Reshaping an antibody Fv against a transglycosylase SLT domain

The surface covered by this antibody Fv spans helices and loops of a transglycosylase SLT domain-containing protein from Actinomycetes, and it presents a mixture of aromatic, aliphatic and charged side chains. No affinity measurements support what follows; the structures and binding outcomes are all computed predictions.

The target sequence is: MTYTNNLDGWIRESLDIMAKHNIPGTYNGIYRNVIRESSGNPLAINNWDSNAAKGTPSKGLLQVIDPTFAAYHVPGTAFDPYNPVANITAACNYAAARYGSIDNVFGAY

The starting Fv is: VH: EVQLVESGGGLVQPGRSLRLSCAASGFTFSEEDMHWVRQVPGKGLEWVSGIDGVLGLTGYVKSVKGRFTISRDNAKNSLYLQMNSLRAEDTALYYCVKDVVRLFEPFYFDSWGQGTLVTVSS VL: DIQMTQSPSTLSASVGDRVTITCRASQSKNNLLAWYQQKPGKAPKFLIYKDGEPDRGTPSRFSGSGDGTEFSLTISSLQPDDFATYYCLEFGPDTATFGQGTKVEIK

The predicted pose of the binder on its target:
């Protein structure tokens, strides 16, 4: 499979990997959270929040901190929180454990 | 400072329609999810409807589905609730509500308006 | 719609008492449950998440617990400011549901 090198392609590749690992989530659930967290910027870093003050700034499309990325890293993706697919898949894996799905980060929709 | 100001409540006969508005300020309205929550005076809270900021996806409590329509106008920083086929049980104080939703933070309803009273009576 | 059943409906207690409020969900999925406090004539205020993550202004005497279908809010030593009505709220994938509320009154 070939995916475009943009947000759309990164989400679609992530969904395919998530399916192989039984990680739930939909395109819209991922998209709305990416826009909210980073405005679609895979190189986003937050140096000014409480995480940054602790030496673990939030990084990438879904603003994952390094300990969370390591704990929820999905095999077959890069070990790099700035890699779009690795960031998305790790964040969705976390959301599955915490909320049941990335789709459930929002309440009413 | 977040401000949510509801308007459009009033006395209305069953079967009629009413449109509630909420003027929002003090935050980036287009990025935030918005909700309507109602409360019969002296009674409990009921979530009525919500709309997300990014995609405009909507949800409704079962008792209002098909009768009420939530909408937003991001250019005017305004939230709306179109209430059709009103029933006596829709009588309540209607709150405009902003939530705080982020993936790695607790989410909750963080800002509430004062409410606008809707009375549905013959 | 999913039901959230709170108990008790009313609770009489004295300053210093330990009080526990229970909220039961009709279904046991992905339960994003939070507790709210409401005083007369005021809008509700977020208090604490189900797993004990308080809002940064929430006193440490408040704690949340539970999983599956049963959740509890505990106030370890009731203060005068804690006499209020408490609601649980569960977010689902397409709806949100409040419990009926528990009024905590002075004994």

Residues are numbered sequentially along each chain, without an antibody numbering scheme. Binder residues are marked heavy or light, and all others belong to the target. Each mutant is made from, and compared with, the best design so far, called the current lead.

In the starting model, heavy Asp33 in CDR-H1 forms a salt bridge with target Arg36. In CDR-H2, heavy Val54 and heavy Leu55 together cover the helical residues Asn28, Tyr31, Arg32 and Ile35. In CDR-H3, heavy Leu103 makes backbone hydrogen bonds to Glu37 and Tyr99, while heavy Phe104 rests against Gln63, Val64, Thr68 and Tyr94. Light Leu32 lies on Tyr99.

With histidine in place of heavy Asp52, the complex is predicted to form less readily. This CDR-H2 aspartate only grazes target Arg32 and Phe106, yet the mutant cannot be placed reliably on the target. A small acid probably suits the nearby arginine better than a bulkier, mostly neutral ring does.

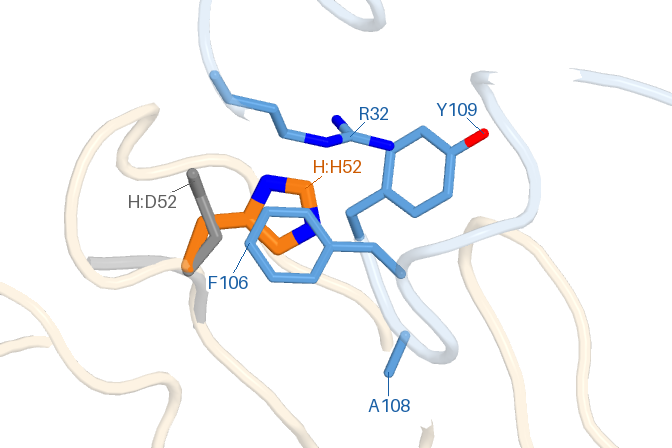
Histidine in place of heavy Asp52 is overlaid on the earlier pose, with the old side chain gray, the new one orange and target Arg32, Phe106, Ala108 and Tyr109 blue. Here and below, any dashes link polar atoms that lie close in one sampled model; the text follows the consensus of the predictions, so the two can differ.

The mutant with asparagine in place of heavy Val101 is predicted to perform better than the current lead, and it is carried forward. The CDR-H3 valine sits against target Arg36, Val105 and Phe106, which the asparagine merely brushes. The pose shifts, however: heavy Arg102 now hydrogen bonds to the Arg36 backbone and meets Glu37, and heavy Leu57 reaches Gly107. In exchange, heavy Leu103 leaves Leu62 and Ile102, and heavy Phe104 leaves Gln63. The benefit seems to come from reseating the loop.

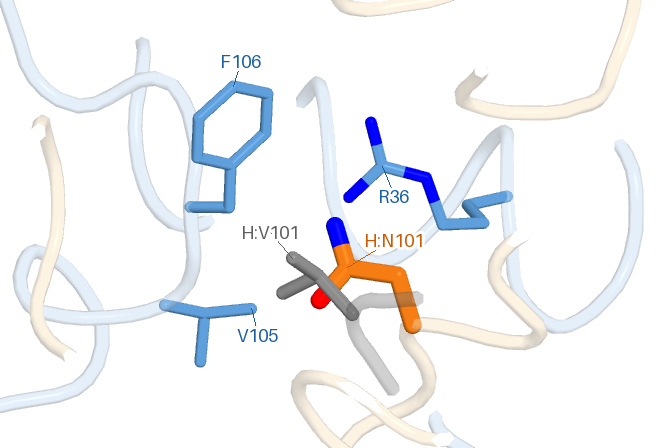
Asparagine in place of heavy Val101 is shown with target Arg36, Val105 and Phe106.

Predicted binding with valine in place of heavy Asp52 worsens sharply. The aspartate now lies at the fringe of target Arg36 and Phe106, and the mutant has no dependable pose. Valine offers the arginine neither a charge nor a side-chain hydrogen bond, which may explain the loss.

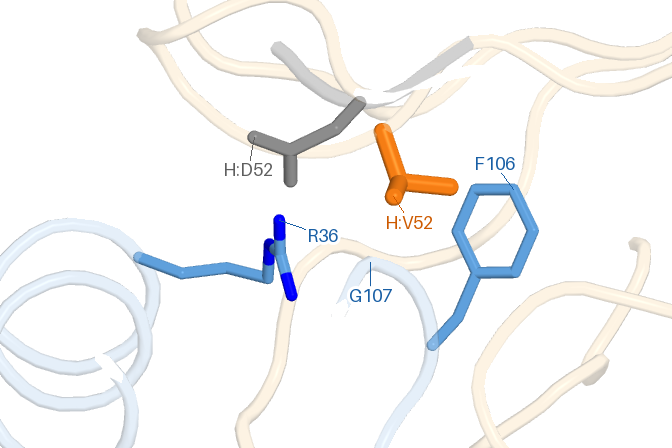
Valine in place of heavy Asp52 is overlaid on the earlier pose beside target Arg36, Phe106 and Gly107.

With glutamate in place of heavy Asp52 and serine in place of light Thr95, the complex is expected to form less readily. The longer acid turns a marginal contact into a salt bridge with target Arg36 and leans on Arg32 and Phe106. Light position 95, in CDR-L3, has no lasting contact before or after, but neighboring light Asp94 loses Tyr109. These contacts do not clearly explain the decline, and neither substitution can be blamed alone.

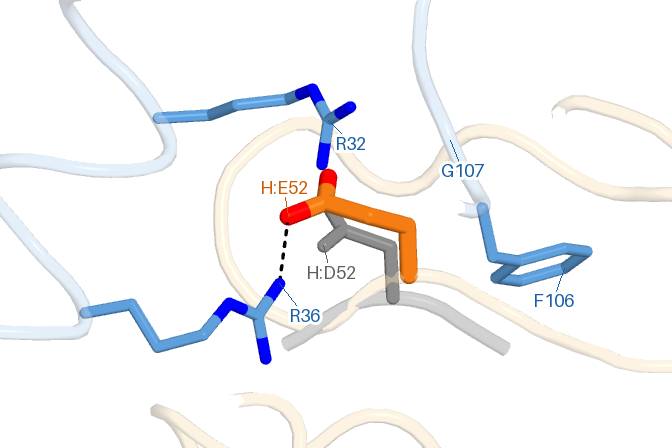
Glutamate in place of heavy Asp52 is shown with target Arg32, Arg36, Phe106 and Gly107.

Against the target, the mutant with methionine in place of heavy Asp33 is predicted to perform far worse than the current lead. The aspartate lies against target Arg36 and pairs with its charge, whereas the mutant finds no convincing placement. Methionine cannot form that salt bridge, which suggests that the ion pair anchors CDR-H1.

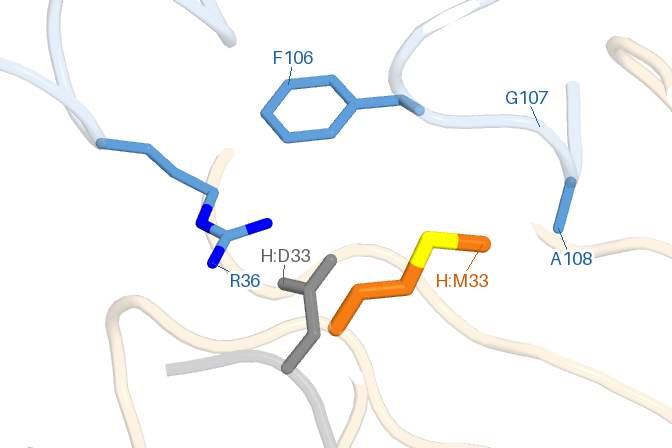
Methionine in place of heavy Asp33 is shown with target Arg36, Phe106, Gly107 and Ala108.

Modelled binding with glycine in place of heavy Pro106 improves, and this mutant becomes the current lead. Glycine gives up most of the proline's contact with target Tyr99, but elsewhere in CDR-H3 heavy Leu103 settles onto that ring, heavy Asn101 hydrogen bonds to Arg36 and heavy Phe104 recovers Gln63. Heavy Arg102 loses its hydrogen bond to the Arg36 backbone, and light Asp94 comes away from Tyr109. Proline restricts the backbone, so glycine plausibly frees the loop to fit more closely.

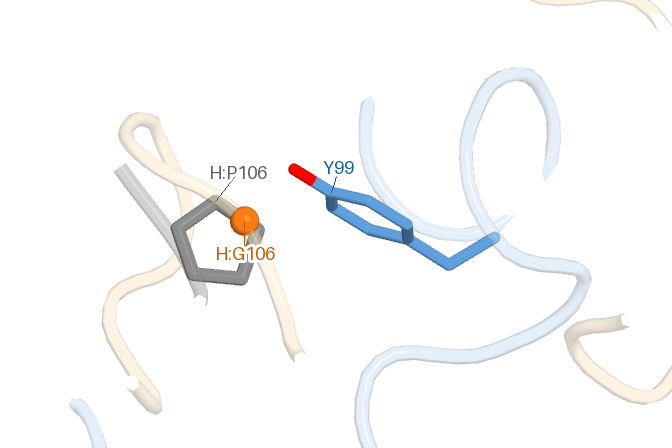
Glycine in place of heavy Pro106 is shown with target Tyr99.

With glycine in place of light Asp94, the complex is predicted to form about as readily. The CDR-L3 aspartate only skims target Gly107, while the glycine makes a backbone-to-backbone hydrogen bond with Val105. That bond brings no evident net gain, and the current lead stays.

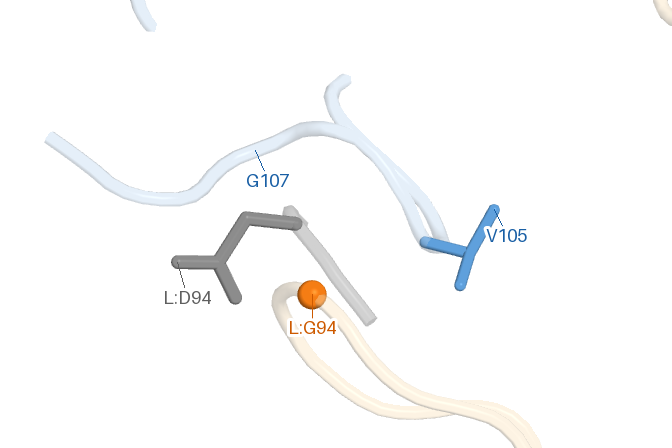
Glycine in place of light Asp94 is shown with target Val105 and Gly107.

The mutant with leucine in place of heavy Glu31 is expected to perform on par with the current lead and is not kept. The CDR-H1 glutamate makes glancing contact with target Arg36, as the leucine does with Ile35 and Arg36, and heavy Leu103 loses Tyr94. This acid appears too peripheral for its charge to matter much.

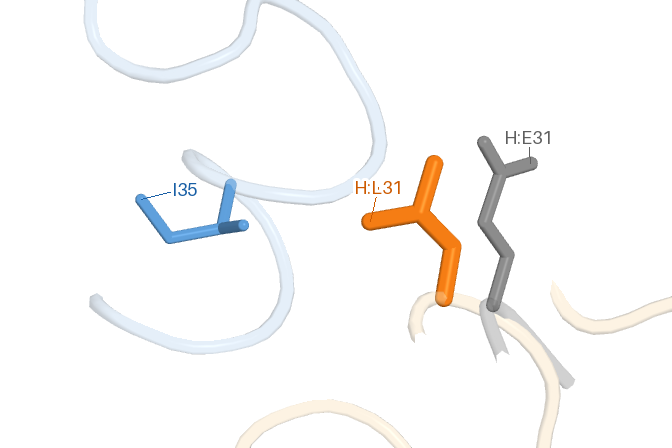
Leucine in place of heavy Glu31 is shown with target Ile35.

Computed binding with phenylalanine in place of light Leu33 holds, leaving the current lead unchanged. Neither side chain at this CDR-L1 position steadily touches the target. Light Gly92 and light Pro93 gain main-chain hydrogen bonds with target Val105 and Phe106, respectively, while heavy Phe107 loses Val105. These indirect effects may cancel.

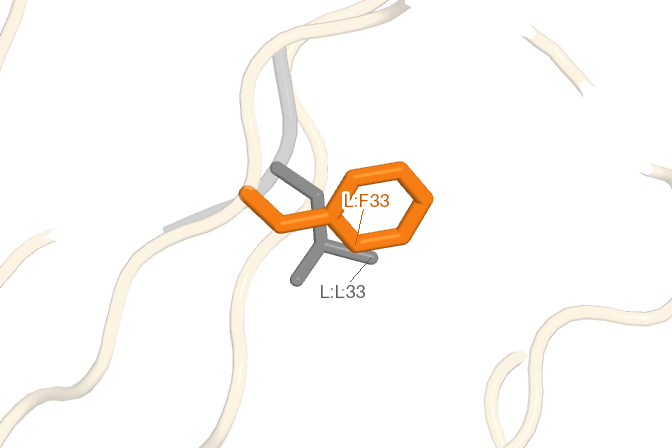
Phenylalanine in place of light Leu33 is shown with no target residue near enough to draw.

With isoleucine in place of both heavy Gly106 and light Asn31, the complex is predicted to form far less readily. Both original residues lightly touch target Tyr99, and the CDR-L1 asparagine also brushes Asn104. The mutant has no reliable pose. A branched side chain may undo the freedom that glycine gives CDR-H3, although the light-chain substitution could also be responsible.

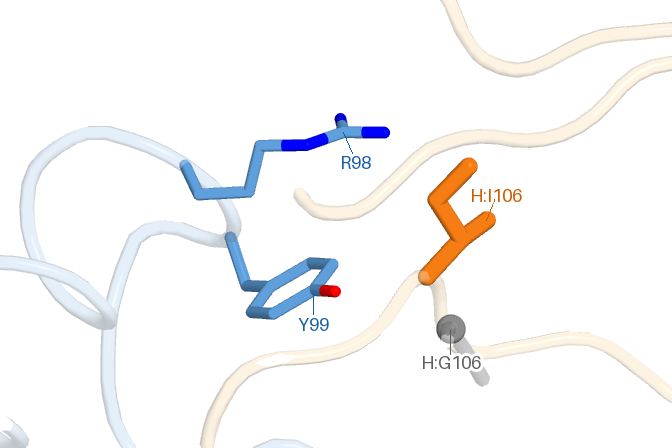
Isoleucine in place of heavy Gly106 is overlaid on the earlier pose beside target Arg98 and Tyr99.

The mutant with glutamine in place of heavy Asp52 is predicted to perform far worse than the current lead. The aspartate by now forms a salt bridge with target Arg36 and rests on Phe106, and no trustworthy pose survives its replacement. Glutamine is polar but neutral, so this result, alongside those for histidine and valine, points to a need for negative charge.

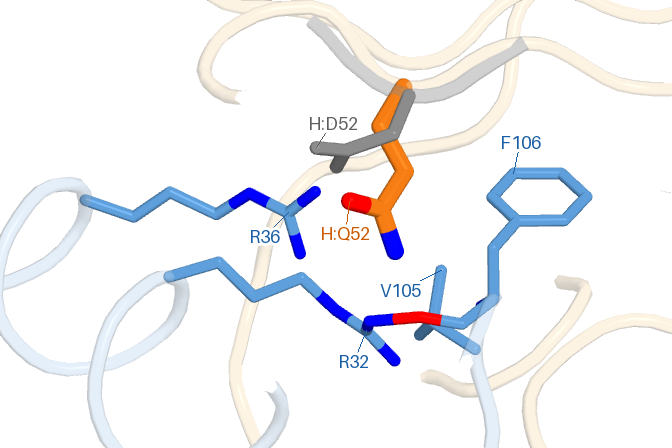
Glutamine in place of heavy Asp52 is overlaid on the earlier pose beside target Arg32, Arg36, Val105 and Phe106.

Predicted binding with leucine in place of heavy Val54 worsens. Valine fits against target Tyr31, Arg32 and Ile35, whereas leucine, although larger, loses Tyr31. Both are hydrophobic, so the helix surface probably prefers the compact shape of valine.

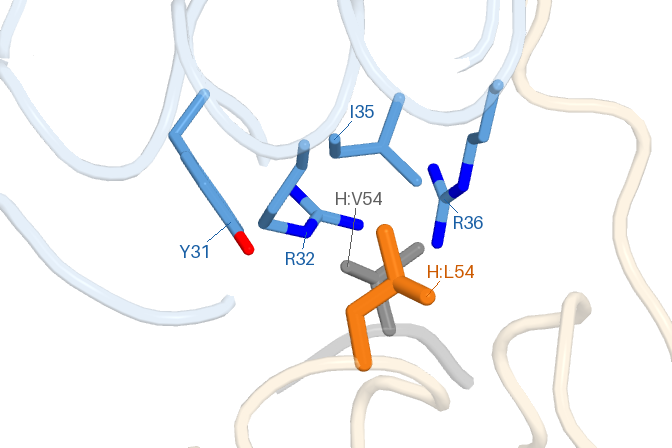
Leucine in place of heavy Val54 is shown with target Tyr31, Arg32, Ile35 and Arg36.

With glycine in place of heavy Leu55, the complex is expected to form far less readily. The leucine covers target Asn28 and Tyr31, and without it the placement of the Fv becomes uncertain. Glycine removes the nonpolar surface that meets the tyrosine and may also loosen CDR-H2.

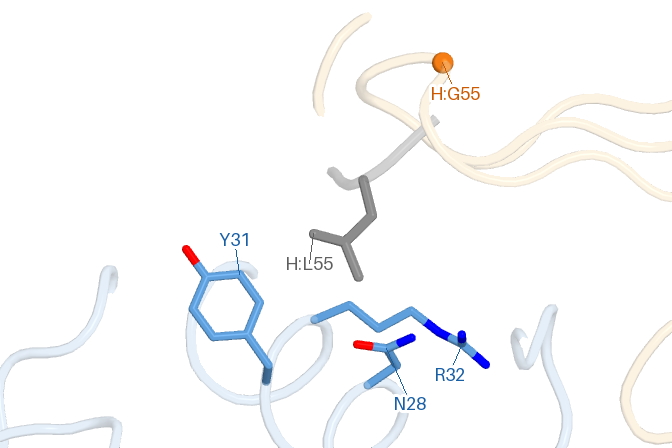
Glycine in place of heavy Leu55 is overlaid on the earlier pose beside target Asn28, Tyr31 and Arg32.

A mutant combining glutamate in place of heavy Asp52 with leucine in place of each of heavy Glu31, heavy Asp99 and light Phe91 is predicted to outperform the current lead, and all four substitutions are carried forward. Heavy Leu31 remains marginal, near target Ile35 and Arg36. Heavy Glu52 keeps the Arg36 salt bridge but trades Phe106 for Arg32 and Gly107. Target Phe106 is now met by heavy Leu99 in CDR-H3, where the aspartate has no steady contact, by light Leu91 in CDR-L3, where the phenylalanine lies on Val105, and by heavy Trp47 in the framework. Heavy Phe104 also gains Ala91. A more hydrophobic setting for Phe106 is a reasonable explanation, but no single substitution can take the credit.

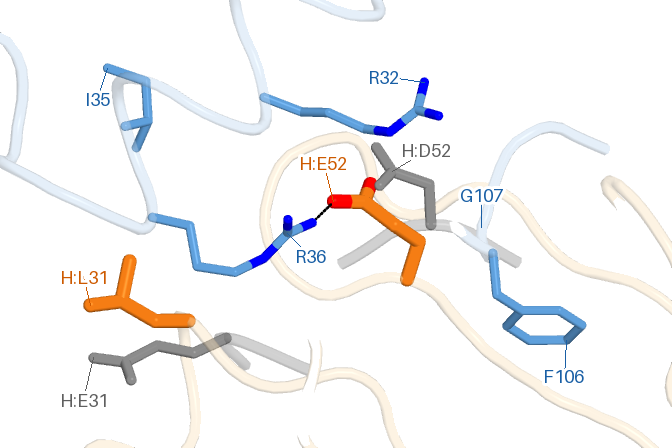
Glutamate in place of heavy Asp52 and leucine in place of heavy Glu31 are shown with target Arg32, Ile35, Arg36, Phe106 and Gly107.

With lysine in place of heavy Leu31, glycine in place of heavy Leu55, aspartate in place of heavy Leu99 and isoleucine in place of heavy Asn101, modelled binding worsens greatly. In the current lead, heavy Leu31 grazes target Ile35 and Arg36, heavy Leu55 covers Asn28, Tyr31 and Arg32, heavy Leu99 meets Phe106, and heavy Asn101 hydrogen bonds to Arg36 and the Phe106 backbone. The mutant yields no credible pose. The glycine, already damaging alone, may suffice, though losing the asparagine's hydrogen bonds or putting lysine near an arginine could add to the cost.

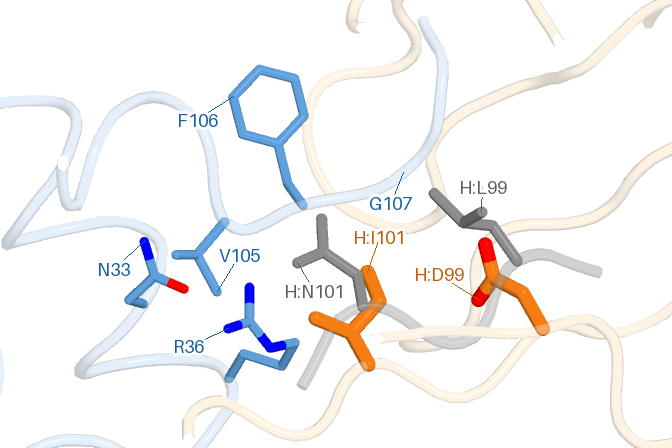
Isoleucine in place of heavy Asn101 and aspartate in place of heavy Leu99 are shown with target Asn33, Arg36, Val105, Phe106 and Gly107.

With glutamate in place of light Leu32 and glycine in place of light Asp94, the complex is predicted to form more readily, and both substitutions are kept. The CDR-L1 leucine simply rests on target Tyr99. Glutamate preserves that contact, hydrogen bonds to the tyrosine and forms a salt bridge with Arg98. Light position 94 stays at the margin of Ala108 and Tyr109 and no longer brushes Phe106. As the pose shifts, heavy Val54 reaches Arg36, heavy Leu103 meets Val105, and the heavy Phe104 backbone hydrogen bonds to Asn51. Meanwhile heavy Trp47 leaves Phe106, heavy Arg102 stops packing against Arg36, and heavy Glu52 loses its salt bridge. Since the glycine alone makes little difference in an earlier lead, the glutamate is the likelier contributor, but it is never tested separately.

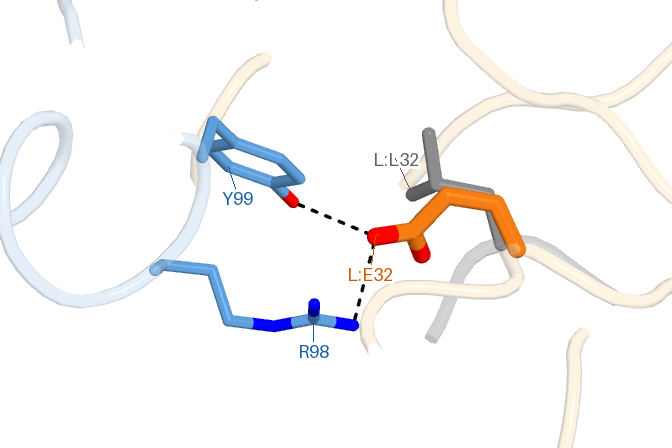
Glutamate in place of light Leu32 is shown with target Arg98 and Tyr99, with the old binder overlaid on the new pose.

This mutant is the best design overall, with a confidently modelled interface and predicted binding far better than that of the starting Fv. Its substitutions leave Leu31, Glu52, Leu99, Asn101 and Gly106 in the heavy chain and Glu32, Leu91 and Gly94 in the light chain.

Its sequence is: VH: EVQLVESGGGLVQPGRSLRLSCAASGFTFSLEDMHWVRQVPGKGLEWVSGIEGVLGLTGYVKSVKGRFTISRDNAKNSLYLQMNSLRAEDTALYYCVKLVNRLFEGFYFDSWGQGTLVTVSS VL: DIQMTQSPSTLSASVGDRVTITCRASQSKNNELAWYQQKPGKAPKFLIYKDGEPDRGTPSRFSGSGDGTEFSLTISSLQPDDFATYYCLELGPGTATFGQGTKVEIK

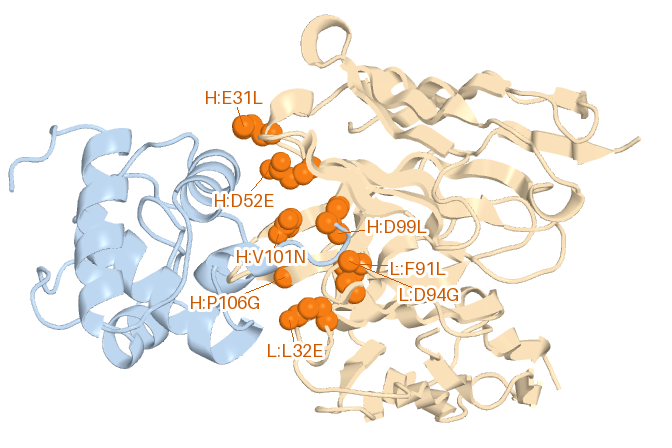
The whole final complex is shown with the target pale blue, the binder pale orange and the side chains that differ from the start as orange spheres.

The predictions favor a binder that meets the helix bearing target Arg32 and Arg36 with both acids and well-fitted nonpolar groups. That means aspartate at heavy 33, an acid at heavy 52, compact valine at heavy 54 and leucine at heavy 55. Glutamate at heavy 52 depends on context, appearing in both a poorer and a better combination, and it ends up against Arg32 without its Arg36 salt bridge.

In CDR-H3, they favor asparagine at heavy 101 to hydrogen bond with Arg36 and flexible glycine at heavy 106. Heavy Leu103 and heavy Phe104, though never varied, supply much of the modelled packing around target Val64, Tyr94, Tyr99 and Val105. Leucines at heavy 99 and light 91 are supported only as part of a group, and neither is among the main final contacts. On the light chain, glutamate at position 32 appears to complement target Arg98 and Tyr99, while the single substitutions at light 33 and light 94, like that at heavy 31, matter little. The predictions argue against neutralizing heavy 33 or heavy 52, enlarging heavy 54, stripping the side chain from heavy 55 and, less certainly, stiffening the loop at heavy 106.